The target is a DUF336-domain-containing protein from Pleosporales, and the sequence shown may be just one domain of it. The binding site lies on two helices that offer small and hydrophobic side chains flanked by charged ones.

Target sequence: MPGRPTAATVTVSQPTLTLSGARIALAAAEQHAKTISTPMNIAIVDSHCHLLAFHRMDGAKITSINIALDKAFTAAGHRVPTSTYRENVWPGGPAFGLGNTNGGRFCTIGGGVPILDEEGKVLGAIGCSTGTPAQDEAVANAGKNAVLELIRAEKEKVIEEEKVEERKTAKRRRINGTHKPLESTIVEKITA

Starting design, a 64-residue minibinder: MDDYEILYIVLYAKLRELKNKGSDDPKDQKEIKRLRRILKKMKEYYDSNGNDSDTMNLLVKRLF

Modelled complex:
Amino acid sequence: MPGRPTAATVTVSQPTLTLSGARIALAAAEQHAKTISTPMNIAIVDSHCHLLAFHRMDGAKITSINIALDKAFTAAGHRVPTSTYRENVWPGGPAFGLGNTNGGRFCTIGGGVPILDEEGKVLGAIGCSTGTPAQDEAVANAGKNAVLELIRAEKEKVIEEEKVEERKTAKRRRINGTHKPLESTIVEKITA
Amino acid sequence: MDDYEILYIVLYAKLRELKNKGSDDPKDQKEIKRLRRILKKMKEYYDSNGNDSDTMNLLVKRLF
Repeated sequence: MPGRPTAATVTVSQPTLTLSGARIALAAAEQHAKTISTPMNIAIVDSHCHLLAFHRMDGAKITSINIALDKAFTAAGHRVPTSTYRENVWPGGPAFGLGNTNGGRFCTIGGGVPILDEEGKVLGAIGCSTGTPAQDEAVANAGKNAVLELIRAEKEKVIEEEKVEERKTAKRRRINGTHKPLESTIVEKITA
Repeated sequence: MDDYEILYIVLYAKLRELKNKGSDDPKDQKEIKRLRRILKKMKEYYDSNGNDSDTMNLLVKRLF
């Protein structure tokens, strides 16, 4: 079974955003940026902070290119929206100085969001910049939400396919004179 | 996927998101109606410009 942990695990399998996922996220973010008439720099990274895709929309600020890249880096690395830090990174706050870490790449300006699975594992992140921090984050969330909707749709299809297969298996057992309590079969699938 | 297909998928995902939200918000309901109109026109245009009429349907079925 490829990817299954053994008794002594020194590696793990980790899902991450693909280029196809990044293209969908990028297009969704651009569509939202158009609806609010605010052209954006949009950066999409995978779970290891490797850049997957980047667009600068016409009119997006040149000086915001690296800011978008740093927001994506920060969101993927720290697993929270870059807007989270708030007053904690102000002078006197417990995280003052955070923006000087990572070679100055750590960004605490809103507009970077992680893309997390249901278990909280990072699949990637989106960083957007040129507008206000709130506009930047809304654009980034539009990209994130498109990816999450596709993931949700895939899970719904898998669950429905499992229900159909369970009904087929139960019918075959009764027709052939073989009977297994349906309750025990369902419990095993639910707890697996 | 080409750019047209990606945009269609993005708008379809947004429509699905709004419907799953279940909101009675008039702004959301207005957006749902708008997206349905846009997606219908995009599908009609796609089909009328020499594309296989099943291609978009199969793409949506694979992803959603």

Every structure here is computed, and every verdict on binding comes from a prediction about the interface, not a measurement. Mutations are always in the binder.

## Step 1: E17→D + L63→F + F64→N

E17 rests against target N145, while in the binder's tail L63 contacts target L150, and F64 both L150 and A153. The variant is predicted to bind far more weakly than the starting design. It has no reliable pose, but a polar asparagine is plausibly a poor substitute for a ring on this hydrophobic patch.

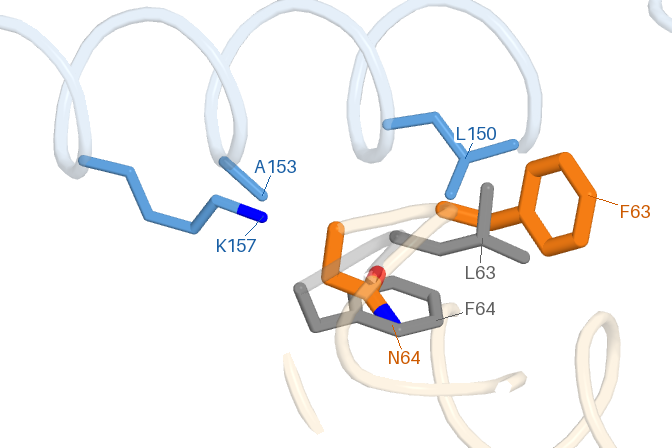
L63→F + F64→N overlaid on the earlier pose near target L150, A153 and K157, with old side chains gray, new ones orange and target residues blue. In every panel, a dashed line is a polar contact in that particular model; the text goes by what most predictions agree on, which may be fewer bonds.

## Step 2: R16→K + L63→I

R16 lies against target E149 and A153 and forms salt bridges with E149 and E156; L63 meets target L150. With these mutations, binding is likely to be much poorer. No convincing pose emerges. Both swaps are conservative, so shape may matter beyond charge and hydrophobicity.

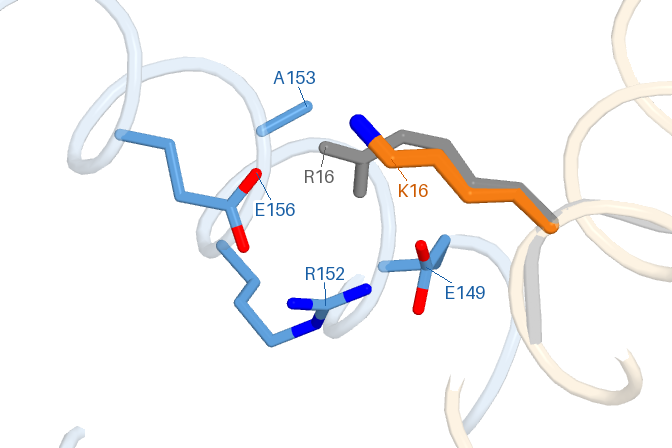
R16→K overlaid on the earlier pose, with target E149, R152, A153 and E156.

## Step 3: R16→K + E17→S + L63→I

The same pair is joined by a mutation at E17, the neighbor of target N145. The modelled interface is weaker than the starting one. The pose remains uncertain, but the loss is smaller than in step 2, suggesting that serine helps, perhaps by removing a negative charge near target E149.

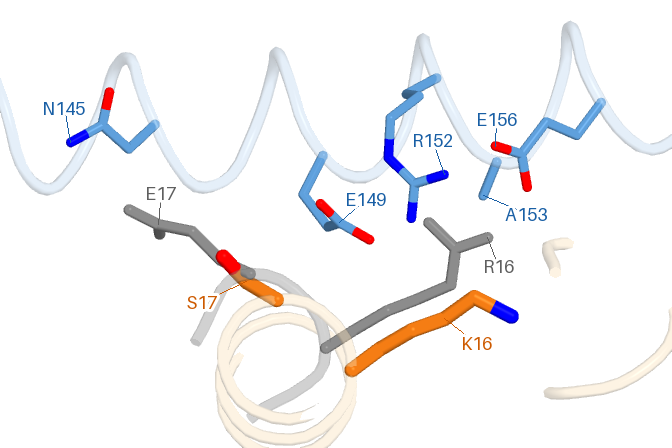
R16→K + E17→S, with target N145, E149, R152, A153 and E156.

## Step 4: L11→V + R16→A

L11 only grazes target Q31, whereas R16 pairs with target E149 and E156. The variant is expected to fall far short of the starting design in binding. It cannot be placed with confidence. Alanine can form no salt bridge, making R16→A the likelier cause.

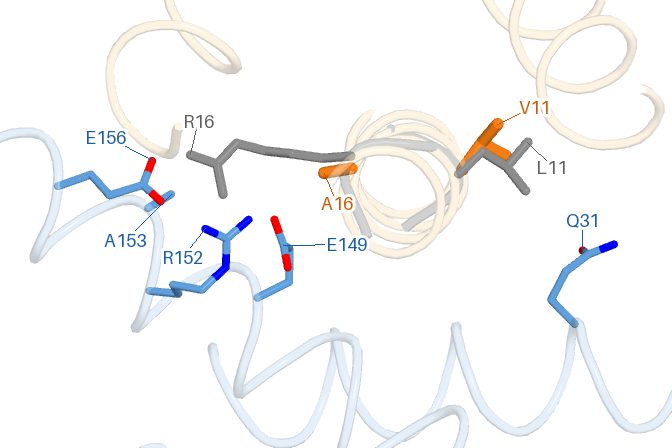
R16→A + L11→V overlaid on the earlier pose, with target Q31, E149, R152, A153 and E156.

## Step 5: E17→S + N20→R + K40→R

E17 contacts target N145, N20 hydrogen-bonds to target E149 and R152, and K40 makes no lasting contact. This binder is predicted to be much stronger, and it becomes the best design so far, carrying all three mutations forward.

R20 forms a salt bridge with target E149 and lies against R152 despite their like charges. S17 just brushes target E149, R40 stays off the interface, and binder I9 gains contact with target L150. More positive and less negative charge near E149 probably helps, though no mutation can be credited alone.

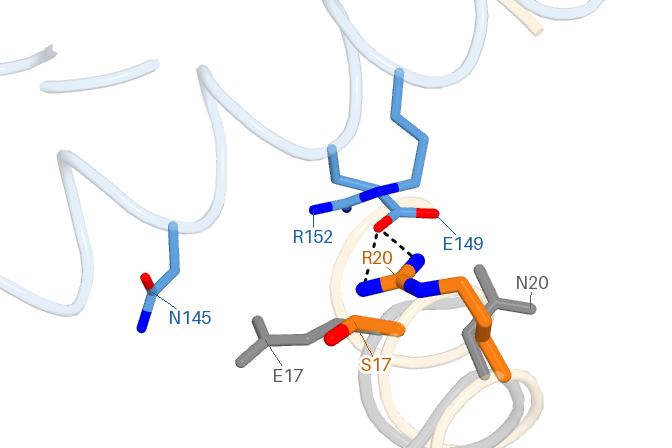
N20→R + E17→S, with target N145, E149 and R152.

## Step 6: I9→T + R16→T + R62→M

I9 contacts target L150, R16 pairs with target E149 and E156, and R62 makes a backbone hydrogen bond to target K157. Binding is likely to be poorer than for the best design so far. In a shifted pose, T9 meets target I24, M62 meets A153 and E156, and T16 hydrogen-bonds to E149. That neutral bond may not make up for the lost salt bridges.

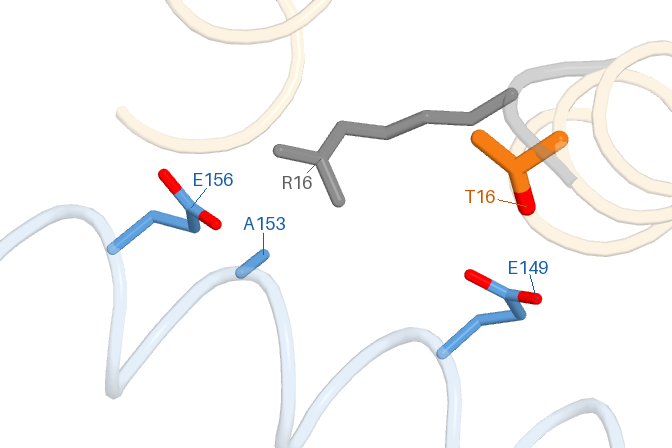
R16→T, with target E149, A153 and E156.

## Step 7: D3→Y + L11→Y + R20→K

D3 forms a salt bridge with target R23, as R20 does with target E149; L11 has no stable partner. The computed interface weakens. Y3 and Y11 hydrogen-bond to target E30 and Q31 respectively, and K20 pairs with E156 instead. The original charge pairs appear to be worth more than these replacements.

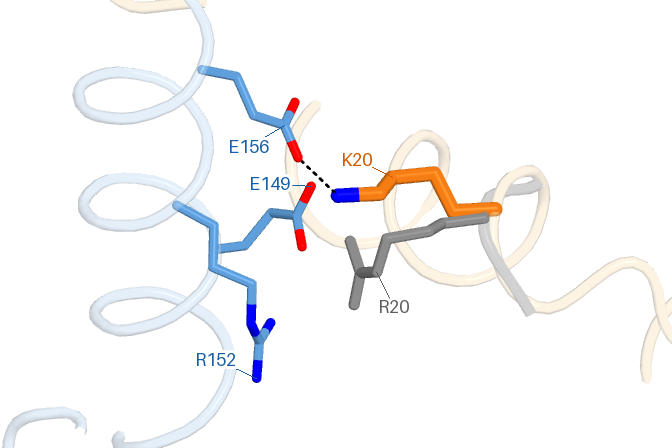
R20→K, with target E149, R152 and E156.

## Step 8: I6→Y + L11→K + R16→F

I6 rests on target R23, L11 is clear of the target, and R16 pairs with target E149 and E156. Expected binding falls far below the best design so far. No dependable pose results. Phenylalanine cannot complement the glutamates, and tyrosine may be too bulky at position 6.

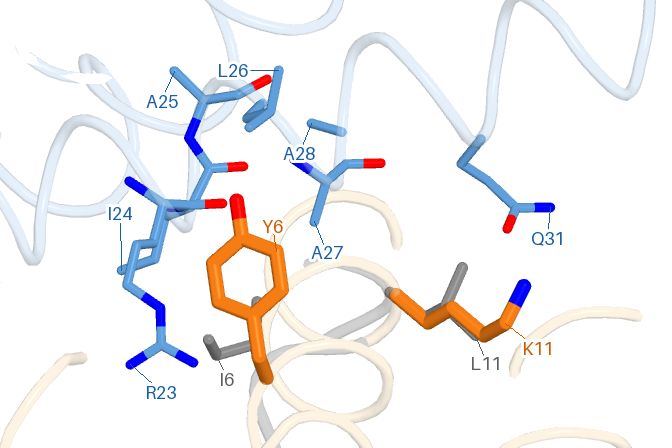
I6→Y + L11→K overlaid on the earlier pose, with target R23 through A28 and Q31.

## Step 9: V10→K + R20→E

V10 sits on target I24, A27 and A28, and R20 pairs with target E149. The prediction is a much weaker binder. The pose is unresolved, but both mutations look costly: one puts a charge on a hydrophobic patch, and the other faces E149 with a like charge.

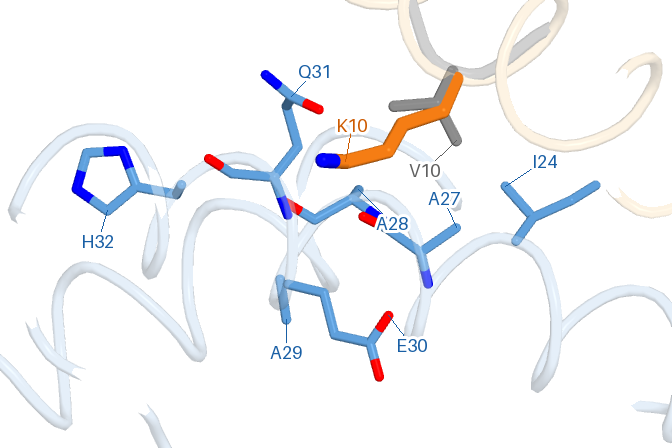
V10→K overlaid on the earlier pose, with target I24 and A27 through H32.

## Step 10: A13→P + L63→R + F64→L

A13 contacts target E149, F64 covers target L150 and A153, and L63 now only skims that patch. Binding is likely to be far poorer. There is no trustworthy pose to inspect, though proline in the middle of the binder's first helix could distort its contact face.

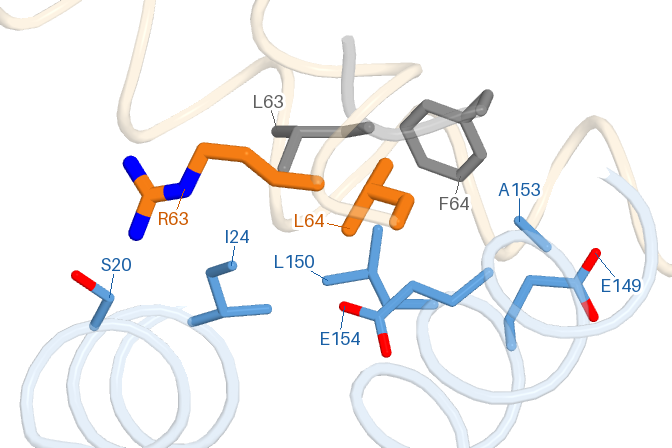
L63→R + F64→L overlaid on the earlier pose, with target S20, I24, E149, L150, A153 and E154.

## Step 11: R16→S + K61→M

R16 pairs with target E149 and E156, and K61 hydrogen-bonds to target K157 through the backbone. The predicted interface becomes much weaker. The pose shifts, with M61 keeping the backbone bond and S16 hydrogen-bonding to target E149. As with threonine, a short neutral side chain seems unable to replace arginine.

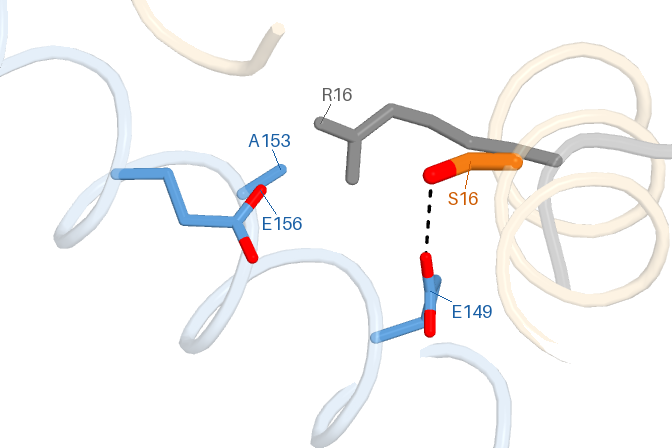
R16→S, with target E149, A153 and E156.

## Step 12: I6→E + S17→N

I6 lies on target R23, and S17 lightly touches target E149. The variant is expected to bind far less well than the best design so far. It docks differently, with E6 out of steady contact and N17 beside target Q31 and T35. Position 6 may need hydrophobic packing more than a charge complementary to R23.

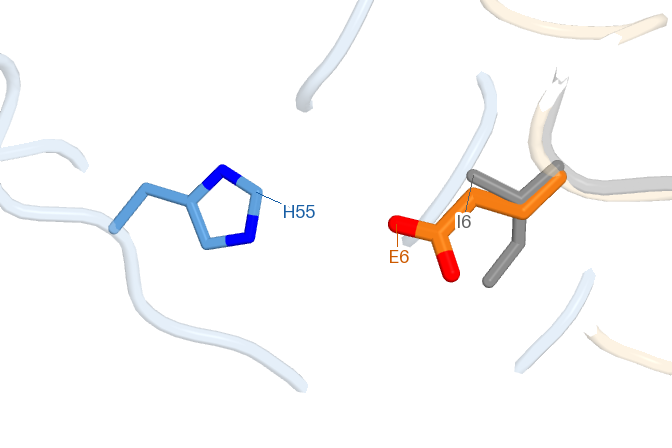
I6→E, with the old binder overlaid on the new pose and target H55 drawn.

## Step 13: D2→Q + I6→Y + F64→V

D2 grazes target R23, I6 rests on it, and F64 covers target L150 and A153. This binder is predicted to be far weaker, and its placement is uncertain. Tyrosine may crowd position 6, or valine may cover too little of the L150 patch.

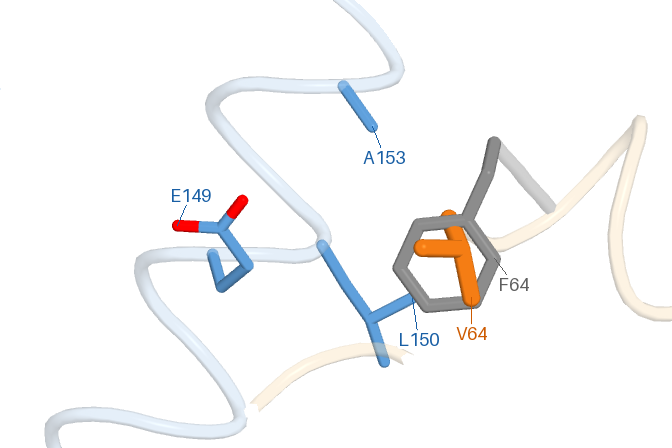
F64→V overlaid on the earlier pose, with target E149, L150 and A153.

## Step 14: D54→Y + R62→K

D54 has no lasting contact, and R62 makes a backbone hydrogen bond to target K157. Binding is likely to be better, and this variant becomes the best design so far, with both mutations kept.

Y54 hydrogen-bonds to target E154 and lies against E154 and K157. K62 contacts target A153 and forms a salt bridge with E156. The pose shifts, moving binder I9 from target L150 to I24. The gain plausibly comes from the binder's third helix engaging the target more fully, though the two mutations are not tested separately.

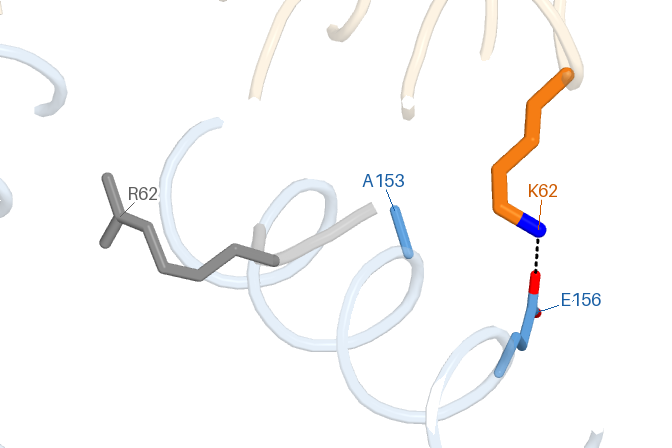
R62→K, with the old binder overlaid on the new pose and target A153 and E156 drawn.

## Step 15: D3→E + I6→P + T55→I

D3 pairs with target R23, I6 contacts target R23 and I24, and T55 skims target L150. The modelled interface becomes much weaker. I55 reaches target I24 and L150, but E3 switches to K34, P6 moves to A27, and binder M1 loses its hold. Proline may unsettle the start of the helix, releasing target R23.

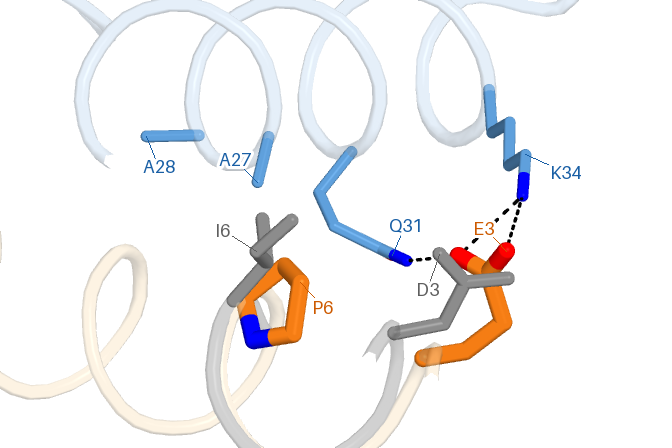
I6→P + D3→E, with the old binder overlaid on the new pose and target A27, A28, Q31 and K34 drawn.

## Step 16: Y12→F + R20→I + L58→F

Y12 brushes target E149 and A153, R20 pairs with E149, and L58 lies on target A153, E154 and K157. Expected binding falls well short of the best design so far. F12 meets target E149 and F58 meets A153 and E156, while I20 has no steady partner. The added packing apparently cannot offset the lost salt bridge.

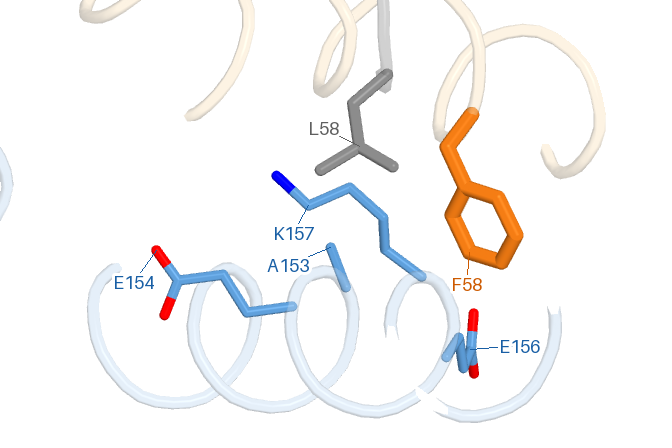
L58→F, with target A153, E154, E156 and K157.

## Step 17: Y12→F + R20→M + Y54→N

Y12 grazes target E149 and A153, R20 pairs with E149, and Y54 engages target E154 and K157. The binder is predicted to be much weaker. The pose shifts and F12 meets target I186, V187 and I190, but M20 makes only glancing contact and N54 nothing stable. Losing both the salt bridge and the tyrosine's contacts probably explains the drop.

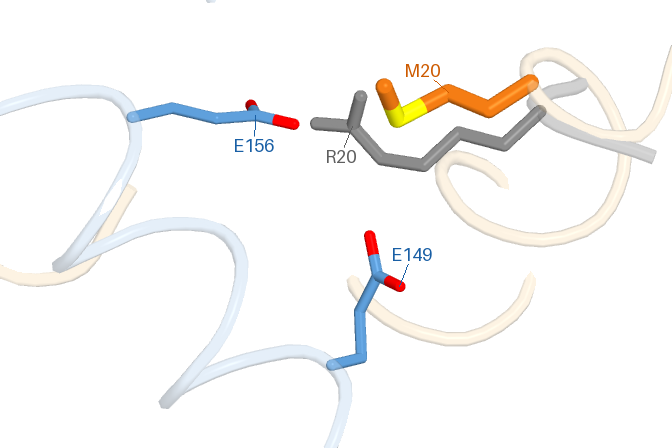
R20→M, with the old binder overlaid on the new pose and target E149 and E156 drawn.

## The final design

The best design overall comes from step 14 and carries E17→S + N20→R + K40→R + D54→Y + R62→K. It is predicted to bind far better than the start, with a confidently modelled interface.

Final sequence: MDDYEILYIVLYAKLRSLKRKGSDDPKDQKEIKRLRRILRKMKEYYDSNGNDSYTMNLLVKKLF

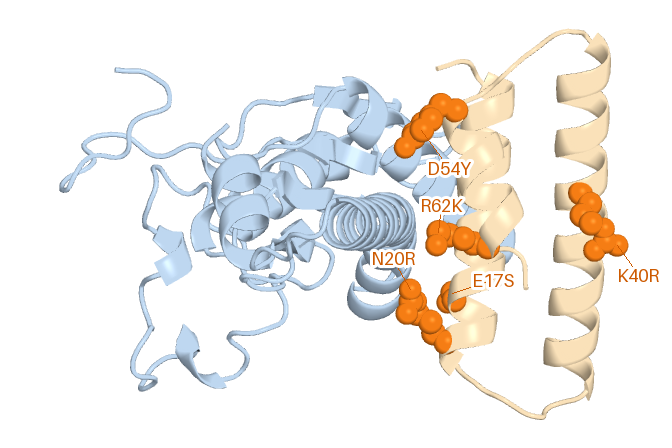
The final complex, with the target pale blue, the binder pale orange and side chains that differ from the start as orange spheres.

## What this target wants

The predictions favor arginines at binder positions 16 and 20, facing target E149, with a small neutral residue at 17. Every variant that replaces either arginine fares worse, even with lysine, although each also carries other mutations.

Along the binder's first helix, they favor D3 paired with target R23, aliphatic I6, I9 and V10 over the surface around target I24, A27 and A28, and small A13 against target A146 and E149. On the third helix, they favor Y54 against target E154 and K157, leucines at 58 and 59 over target A153 and L150, and K62 paired with target E156.

The predictions argue against prolines in the first helix, charges at binder positions 6 or 10, tyrosine at 6, and acidic residues facing target E149. Variants altering binder L63 or F64 also fare poorly, though neither is a main contact in the final pose. New contacts elsewhere generally fail to repay the loss of the salt bridges to target R23 and E149.